# Interface edits in a minibinder against a DUF2262 protein

Target, the DUF2262 domain-containing protein of Negativicoccus succinicivorans: MNWSYVEPGFITEKVLAGRPVLLTVEPFTEAEADAAQAYADEIWNWLVANRSHIDDIAPAIVSLKNAHWLEVNEEPATVEEILPQLQNVAAVYAQKNEGILIYYDVGDMFAGNSVVIMLSPEFQFRGIQIM

Starting minibinder, 80 residues: MRLRIIEQTIRMPKFMLDMNLRFIYGNKSAELLDVKVERDGDTATVTVTFLVDTEDEEAYKEFLNLARYLIVPFPEDINQ

Folding the sequences together gives this model.
């Protein structure tokens, strides 16, 4: 289960709804593998239990798409169109005591970039960024 | 040539600051005139001032594309 140390943290691969998800947690020294695993488990358990958290954020993602990310002649997106794409978590990055990023693979909806959701260490929504 | 000064203010969680500063300083689309960073608790605010030639159609298109990466909606914009 515990995978690779890449300073300053640990990287592992998890599976969510049949899809691989890279999970990175930092900062940890290599000797702190057990603590890193416990932290990674905490984050993963939250994500599994809270997959629908994105549903509440989807309207803001649509607003961002339609205000700034439409291609020439592209029709405005709807929440109905975006929600299926927001099911595809590709990566999670967590910086202990600072915050958590969840990367959603949304295909070409944002010119091939990810929708990134920022959470506090307590899993409270802190913002959206396209990356 | 038509030069415009465009200012953009970005608020972000503090742990995102280094990533966004590297993105801002690495941009090749517009000249940076100023970058101000203010820290308040767990939040950072970056104010960036760009000099942009709006008649250089390719560069301006690239700048507009750059600018949309720097839009970070806050929780109050999402009804939290």
């Amino acid at each position: 289960m515990n995978w690779s140390y890449v300073e300053p943290g640990f990287i592992t691969e998890k599976v969510l709804a049949g899809r691989p998800v890279l999970l990175t947690v930092e900062p940890f020294t290599e000797a702190e593998a057990d603590a890193a695993q416990a932290y990674a488990d905490e984050i993963w358990n939250w994500l599994v239990a809270n997959r629908s958290h994105i549903d509440d954020i989807a309207p803001a993602i649509v607003s961002l798409k339609n205000a700034h990310w439409l291609e020439v002649n592209e029709e405005p997106a709807t929440v109905e169109e975006i929600l299926p794409q927001l099911q595809n978590v590709a990566a999670v990055y967590a910086q202990k005591n600072e915050g958590i990023l969840i990367y959603y693979d949304v295909g070409d909806m944002f010119a091939g970039n990810s929708v990134v959701i920022m959470l506090s260490p307590e899993f409270q929504f802190r913002g959206i960024q396209i990356m | 040539m038509r030069l415009r000064i465009i200012e953009q203010t970005i608020r972000m969680p503090k742990f995102m600051l280094d990533m966004n500063l590297r993105f801002i300083y690495g941009n090749k689309s517009a000249e940076l005139l100023d970058v101000k960073v203010e820290r308040d608790g767990d939040t950072a605010t970056v104010t960036v001032t760009f000099l942009v030639d709006t008649e250089d159609e390719e560069a301006y298109k690239e700048f507009l594309n750059l600018a949309r990466y720097l839009i970070v909606p806050f929780p109050e914009d999402i009804n939290q």

The site combined a stretch of the target's sheet, including Leu101, Met118 and Arg126 through Met131, with the helical residues Ala60, Leu64 and His68 and the loop residues Trp69 and Phe125. The starting binder laid its first helix across the sheet and its second against target His68 and Trp69. The loop after that helix ran past target Leu64, Ile128 and Phe125.

Every structure and every effect on binding described here was computed, and none was measured.

## Trial 1: Pro13→Tyr

The Pro13→Tyr variant was predicted to bind the target better than the starting binder, and it became the working design. Proline, in the binder's first strand, had rested against target Met118. Tyrosine instead reached target Ser120 and Arg126 and hydrogen-bonded to the backbone of Glu98. Binder Phe15 also gained contact with target Tyr93, Gln95 and Ile100. This broader footprint may have outweighed the loss of a backbone hydrogen bond from binder Tyr69 to target Gln129.

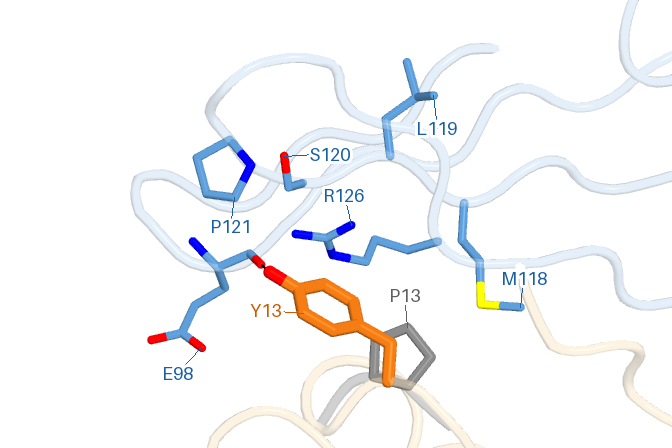
Pro13→Tyr, with the old side chain in gray, the new one in orange, and target residues including Glu98, Met118, Ser120 and Arg126 in blue. Only one of the repeated predictions is pictured each time, with dashes for its possible hydrogen bonds; the text counts only contacts that most of the models share.

## Trial 2: Ile78→Trp

In predicted binding, the Ile78→Trp variant was severely impaired, and it was dropped. Isoleucine, near the binder's C-terminus, had nestled against target Ala60, Phe125 and Ile128. The variant could not be placed reliably on the target. Tryptophan is also hydrophobic, so its much greater bulk was the likelier problem.

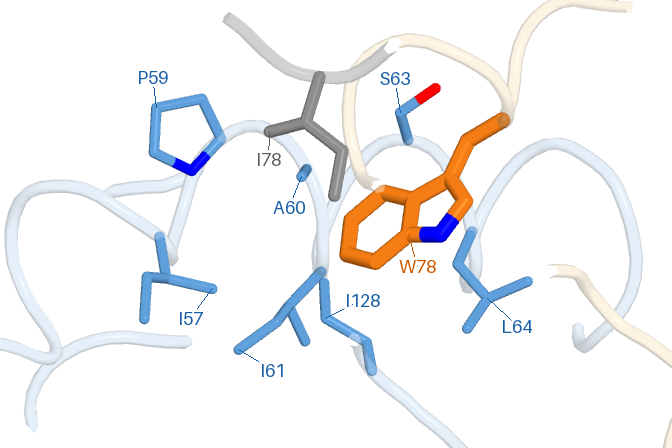
Ile78→Trp laid onto the earlier design's pose, beside target Ala60, Leu64 and Ile128.

## Trial 3: Met16→Gln, Asn20→Glu and Arg68→Val

Together, Met16→Gln, Asn20→Glu and Arg68→Val greatly weakened modelled binding and were not kept. In the binder's first helix, Met16 had covered target Leu101 and Met118, while Asn20 hydrogen-bonded to target Gln129. In its second helix, Arg68 had lain against target His68 and Trp69. No dependable bound structure emerged, and the loss could not be assigned to any one edit.

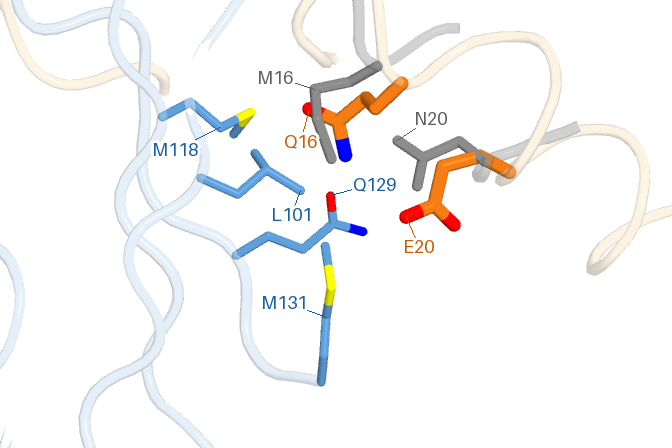
Met16→Gln and Asn20→Glu overlaid on the earlier pose, with target Leu101, Met118, Gln129 and Met131.

## Trial 4: Tyr13→Val

The Tyr13→Val variant was expected to bind far less tightly than the working design, so tyrosine stayed. The variant's position on the target was uncertain. Valine could not supply tyrosine's hydroxyl or, presumably, match its reach toward target Glu98, Ser120 and Arg126. Yet the original proline was also small and nonpolar, so those contacts did not fully explain the size of the drop.

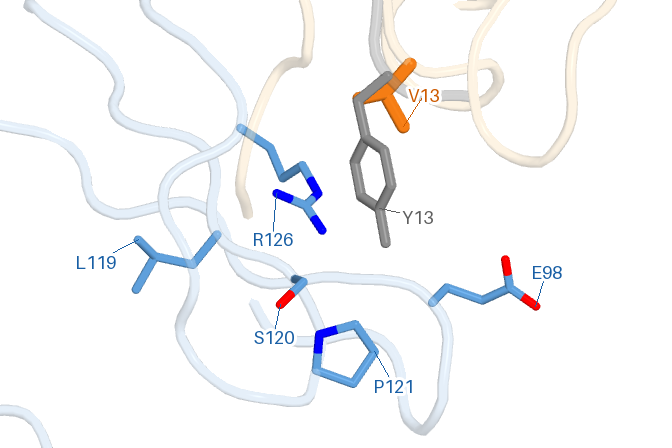
Tyr13→Val superimposed on the earlier pose, near target Glu98, Ser120 and Arg126.

## Trial 5: Tyr13→Asp

After Tyr13→Asp, computed binding deteriorated sharply, and the edit was discarded. There was no trustworthy complex to inspect. Aspartate replaced the ring that had lain against target Ser120 and Arg126 with a short, charged group, which may have been costly to bury or repelled by target Glu98.

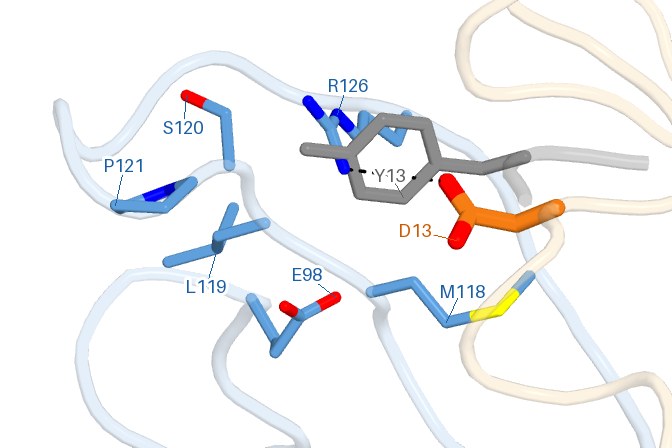
Tyr13→Asp among target Glu98, Met118, Ser120 and Arg126.

## Trial 6: Arg68→Leu

The prediction for the Arg68→Leu variant was much worse binding, with no well-defined placement, and the working design stood. Binder Arg68 had leaned on target His68 and Trp69. Arginine's long chain and flat, charged tip suit aromatic neighbours, and the shorter, branched leucine probably could not reproduce that fit.

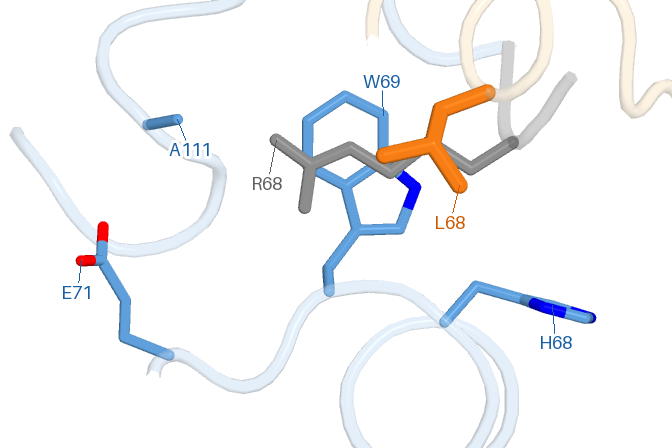
Arg68→Leu beside target His68, Trp69, Glu71 and Ala111.

## Trial 7: Phe15→Lys

As modelled, the Phe15→Lys variant was badly impaired in binding and was set aside. From the binder's first helix, phenylalanine had covered target Tyr93, Gln95 and Glu98 through Leu101. Lysine yielded no convincing complex despite the nearby glutamate, suggesting that this patch favored a broad nonpolar face over a flexible, charged chain.

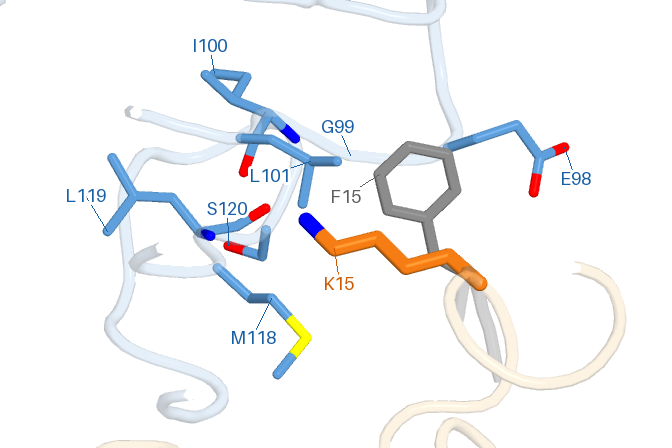
Phe15→Lys laid onto the earlier pose, over target Glu98, Gly99, Leu101 and Met118.

## Trial 8: Tyr13→Glu, Ile71→Leu and Val72→Ala

Tyr13→Glu, Ile71→Leu and Val72→Ala jointly caused a large predicted loss of binding, and none was retained. Besides removing the tyrosine beside target Glu98, they altered two binder loop residues: Ile71, which had touched target Leu64 and His68, and Val72, which had touched target Gln129. The acid at position 13 recalled trial 5, but the pose was unreliable and the three effects could not be separated.

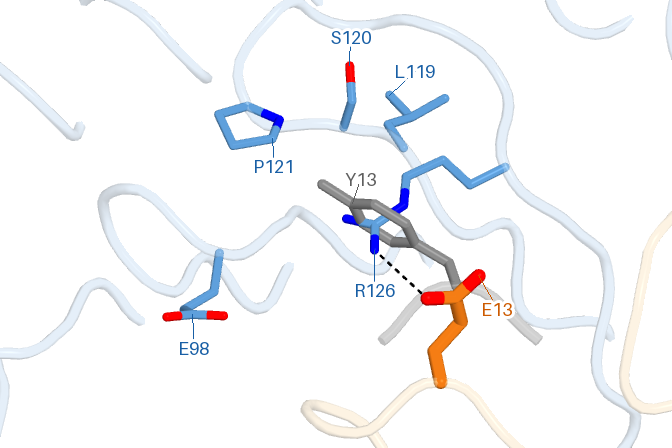
Tyr13→Glu near target Glu98, Ser120 and Arg126.

## Trial 9: Val72→Lys

The Val72→Lys variant was expected to hold the target far more weakly than the working design and was rejected. Binder Val72 had sat against target Gln129, whereas the lysine's contacts could not be established. A long, charged side chain may have been hard to accommodate where the loop lay close to the target's strand.

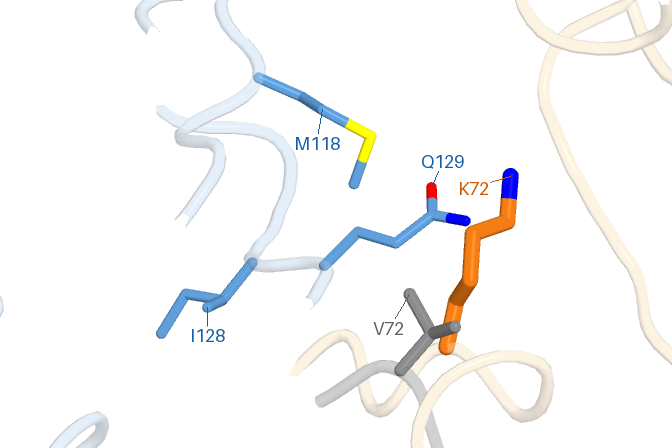
Val72→Lys with target Met118, Ile128 and Gln129.

## Trial 10: Phe15→His, Pro75→Glu and Ile78→Trp

After Phe15→His, Pro75→Glu and Ile78→Trp, predicted binding fell steeply, leaving no credible pose, and the working design was unchanged. Histidine made the ring over target Leu101 more polar, and glutamate added a charge where proline had met target Phe125, Arg126 and Gly127. Ile78→Trp had already been very damaging alone, so the trial said little about the other two edits.

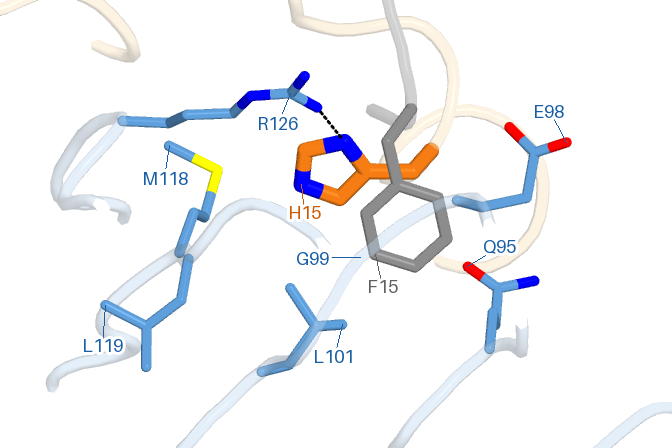
Phe15→His near target Gln95, Glu98, Leu101 and Met118.

## Trial 11: Asn20→Gln, Arg68→Val and Ile71→Asn

The variant with Asn20→Gln, Arg68→Val and Ile71→Asn was computed to bind far worse and was abandoned. The edits lengthened the side chain that had hydrogen-bonded to target Gln129, removed the arginine beside target Trp69, and made a nonpolar contact with target Leu64 and His68 polar. The new contacts were unresolved. Trial 6 made the lost arginine a plausible cause, without clearing the other edits.

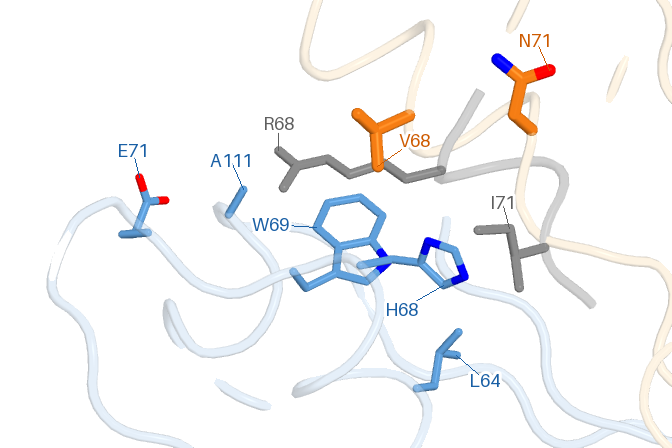
Arg68→Val and Ile71→Asn beside target Leu64, His68, Trp69 and Glu71.

## Trial 12: Pro73→Val

In predicted binding, the Pro73→Val variant was greatly improved, and it became the working design. Valine preserved this loop position's packing against target Leu64 and Ile128 and added a backbone-to-backbone hydrogen bond with Ile128. Proline has no backbone NH to donate, so supplying one while staying hydrophobic probably explained the gain.

Elsewhere, binder Arg68 hydrogen-bonded to the backbone of target His68, and binder Tyr69 regained its backbone bond to target Gln129. Binder Tyr13 left target Glu98 and Ser120 for a hydrogen bond to the Arg126 backbone, and binder Phe15 lost touch with target Ile100.

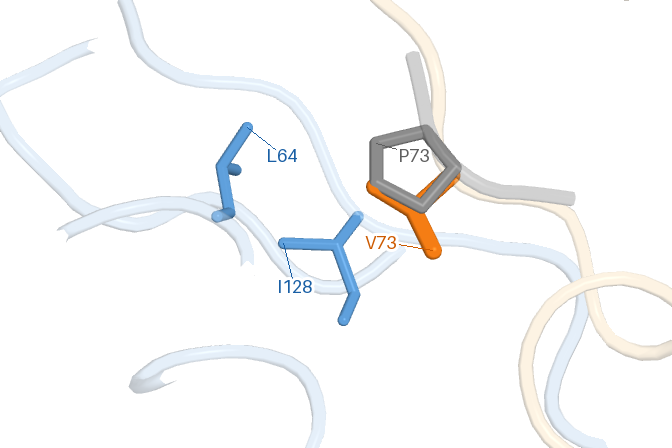
Pro73→Val against target Leu64 and Ile128.

## Trial 13: Pro75→Thr

Pro75→Thr was predicted to impair binding and was not carried forward. This loop proline had rested on target Phe125 and Arg126. Threonine still touched Phe125 and formed hydrogen bonds to both residues' backbones, but no longer packed against Arg126. Binder Tyr13 also lost its bond to that arginine. Here the new hydrogen bonds apparently did not make up for proline's fit or rigidity.

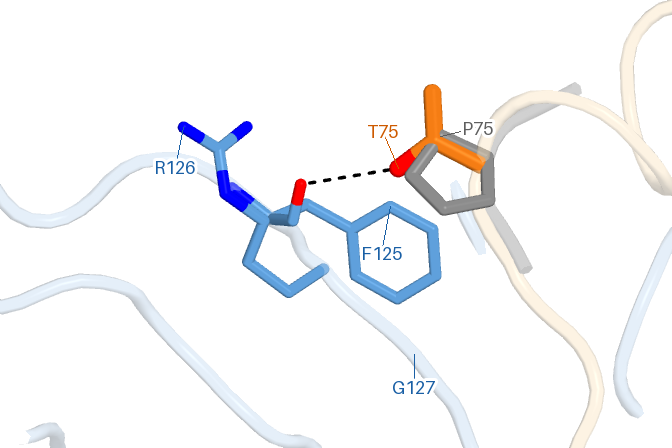
Pro75→Thr alongside target Phe125, Arg126 and Gly127.

## Trial 14: Met16→Leu

The Met16→Leu variant was expected to bind less tightly than the working design, so methionine remained. Leucine kept the contacts with target Leu101 and Met118 but lost Met131, and a new contact between binder Val72 and target Met118 did not compensate. Methionine's longer, unbranched chain probably spanned this part of the sheet better.

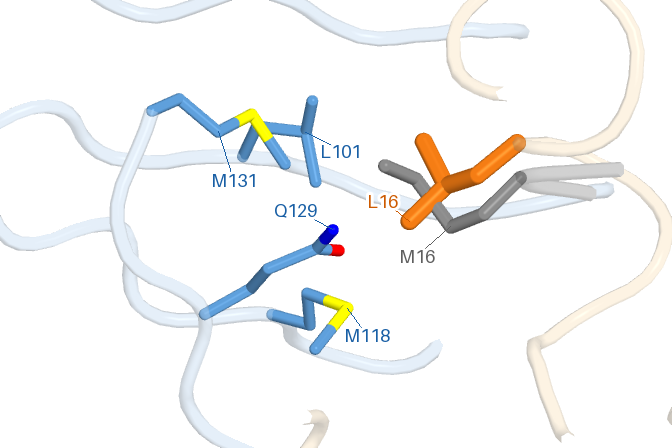
Met16→Leu over target Leu101, Met118, Gln129 and Met131.

## Trial 15: Tyr69→Ser

After Tyr69→Ser, modelled binding improved, and the edit joined the working design. Tyrosine, in the binder's second helix, had touched target Trp69 and Asn113 and hydrogen-bonded to the latter. Serine gave up target Asn113 but kept the Trp69 contact and the backbone bond to Gln129. Meanwhile, binder Tyr13 reached target Met118, and binder Phe23 reached target Met131. The smaller side chain may have let the binder settle closer to the sheet.

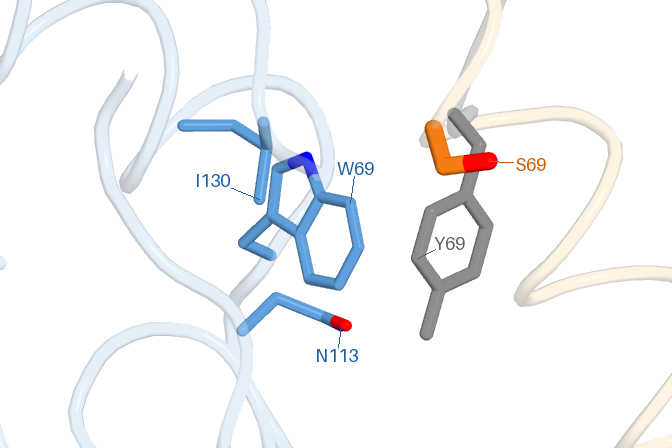
Tyr69→Ser near target Trp69, Asn113 and Ile130.

## Trial 16: Phe23→Arg

The Phe23→Arg variant was predicted to bind about the same, and the working design stayed as it was. Both side chains extended from the binder's first helix to target Met131. Arginine's aliphatic stem could presumably stand in for the ring at this contact.

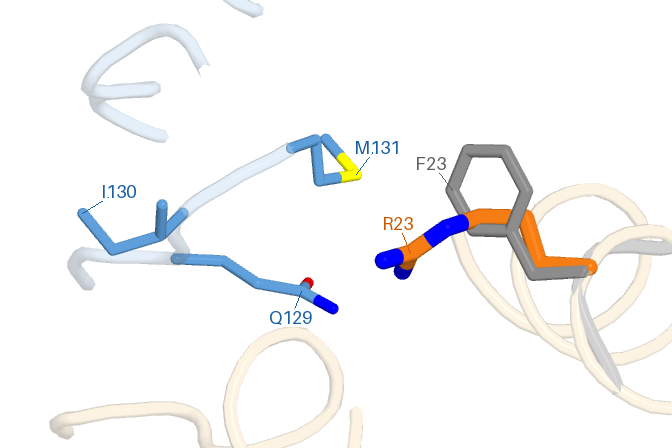
Phe23→Arg beside target Gln129, Ile130 and Met131.

## Trial 17: Tyr13→Pro

In computed binding, the Tyr13→Pro variant was essentially unchanged, and it was not adopted. Proline kept the contact with target Met118 but lost tyrosine's packing and hydrogen bond at Arg126, while binder Phe15 gained contact with target Met118. Tyrosine's advantage in trial 1 had faded, perhaps because its original contacts with target Glu98 and Ser120 were already gone.

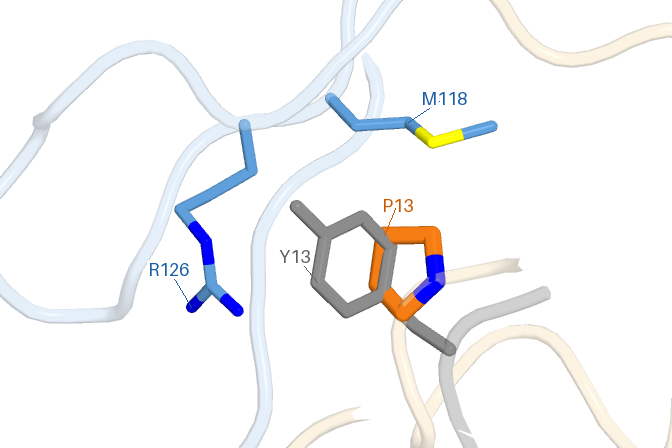
Tyr13→Pro with target Met118 and Arg126.

## Trial 18: Tyr13→Pro, Phe23→Arg and Phe74→Leu

Together, Tyr13→Pro, Phe23→Arg and Phe74→Leu improved predicted binding, and all three were kept. Binder Pro13 touched target Met118 and Arg126 without tyrosine's hydrogen bond, and binder Arg23 maintained the contact with target Met131. In the binder's loop, Phe74 had only grazed target Arg126, and leucine just brushed it and Gly127.

Elsewhere, binder Phe15 picked up target Met118, and binder Asp42 gained a backbone hydrogen bond to target Arg126. The first two edits had each been neutral, which pointed to Phe74→Leu or to the combination. Leucine was never tried alone, and its own faint contacts did not explain the gain.

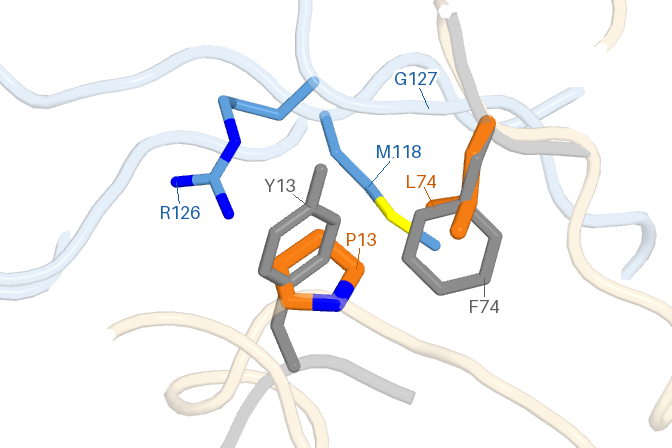
Tyr13→Pro and Phe74→Leu near target Met118, Arg126 and Gly127.

## The resulting design

The best design overall came from trial 18: MRLRIIEQTIRMPKFMLDMNLRRIYGNKSAELLDVKVERDGDTATVTVTFLVDTEDEEAYKEFLNLARSLIVVLPEDINQ

It differed from the start by Phe23→Arg, Tyr69→Ser, Pro73→Val and Phe74→Leu, and was predicted to bind far better. Its confidently modelled interface included salt bridges from binder Asp42 to target Arg126 and from binder Arg68 to target Glu71.

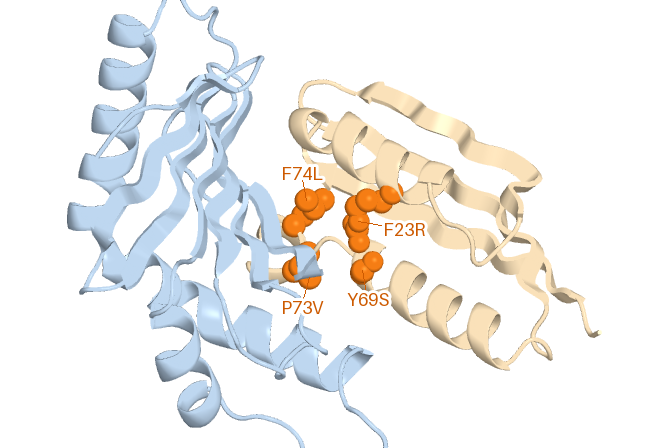
The whole final complex, with the target in pale blue, the binder in pale orange and side chains that differ from the start as orange spheres.

## What this target wants from a binder

The predictions favored a binder loop that paired its backbone with target Ile128 while covering nearby hydrophobic residues. That meant valine at position 73, supported by Val72, Pro75 and Ile78. Over the target's sheet, they favored an aromatic ring at binder position 15 and a long, flexible methionine at 16. Beside target His68 and Trp69, they preferred arginine at binder position 68 and a small serine at 69. Position 23 accepted phenylalanine or arginine, and position 13 accepted tyrosine or proline, depending on the rest of the design.

The predictions argued against lysine at binder positions 15 and 72, tryptophan at 78, leucine at 16 or 68, and valine or aspartate at 13. They also disfavored threonine at 75: replacing a loop proline for a backbone hydrogen bond paid off only where its packing survived.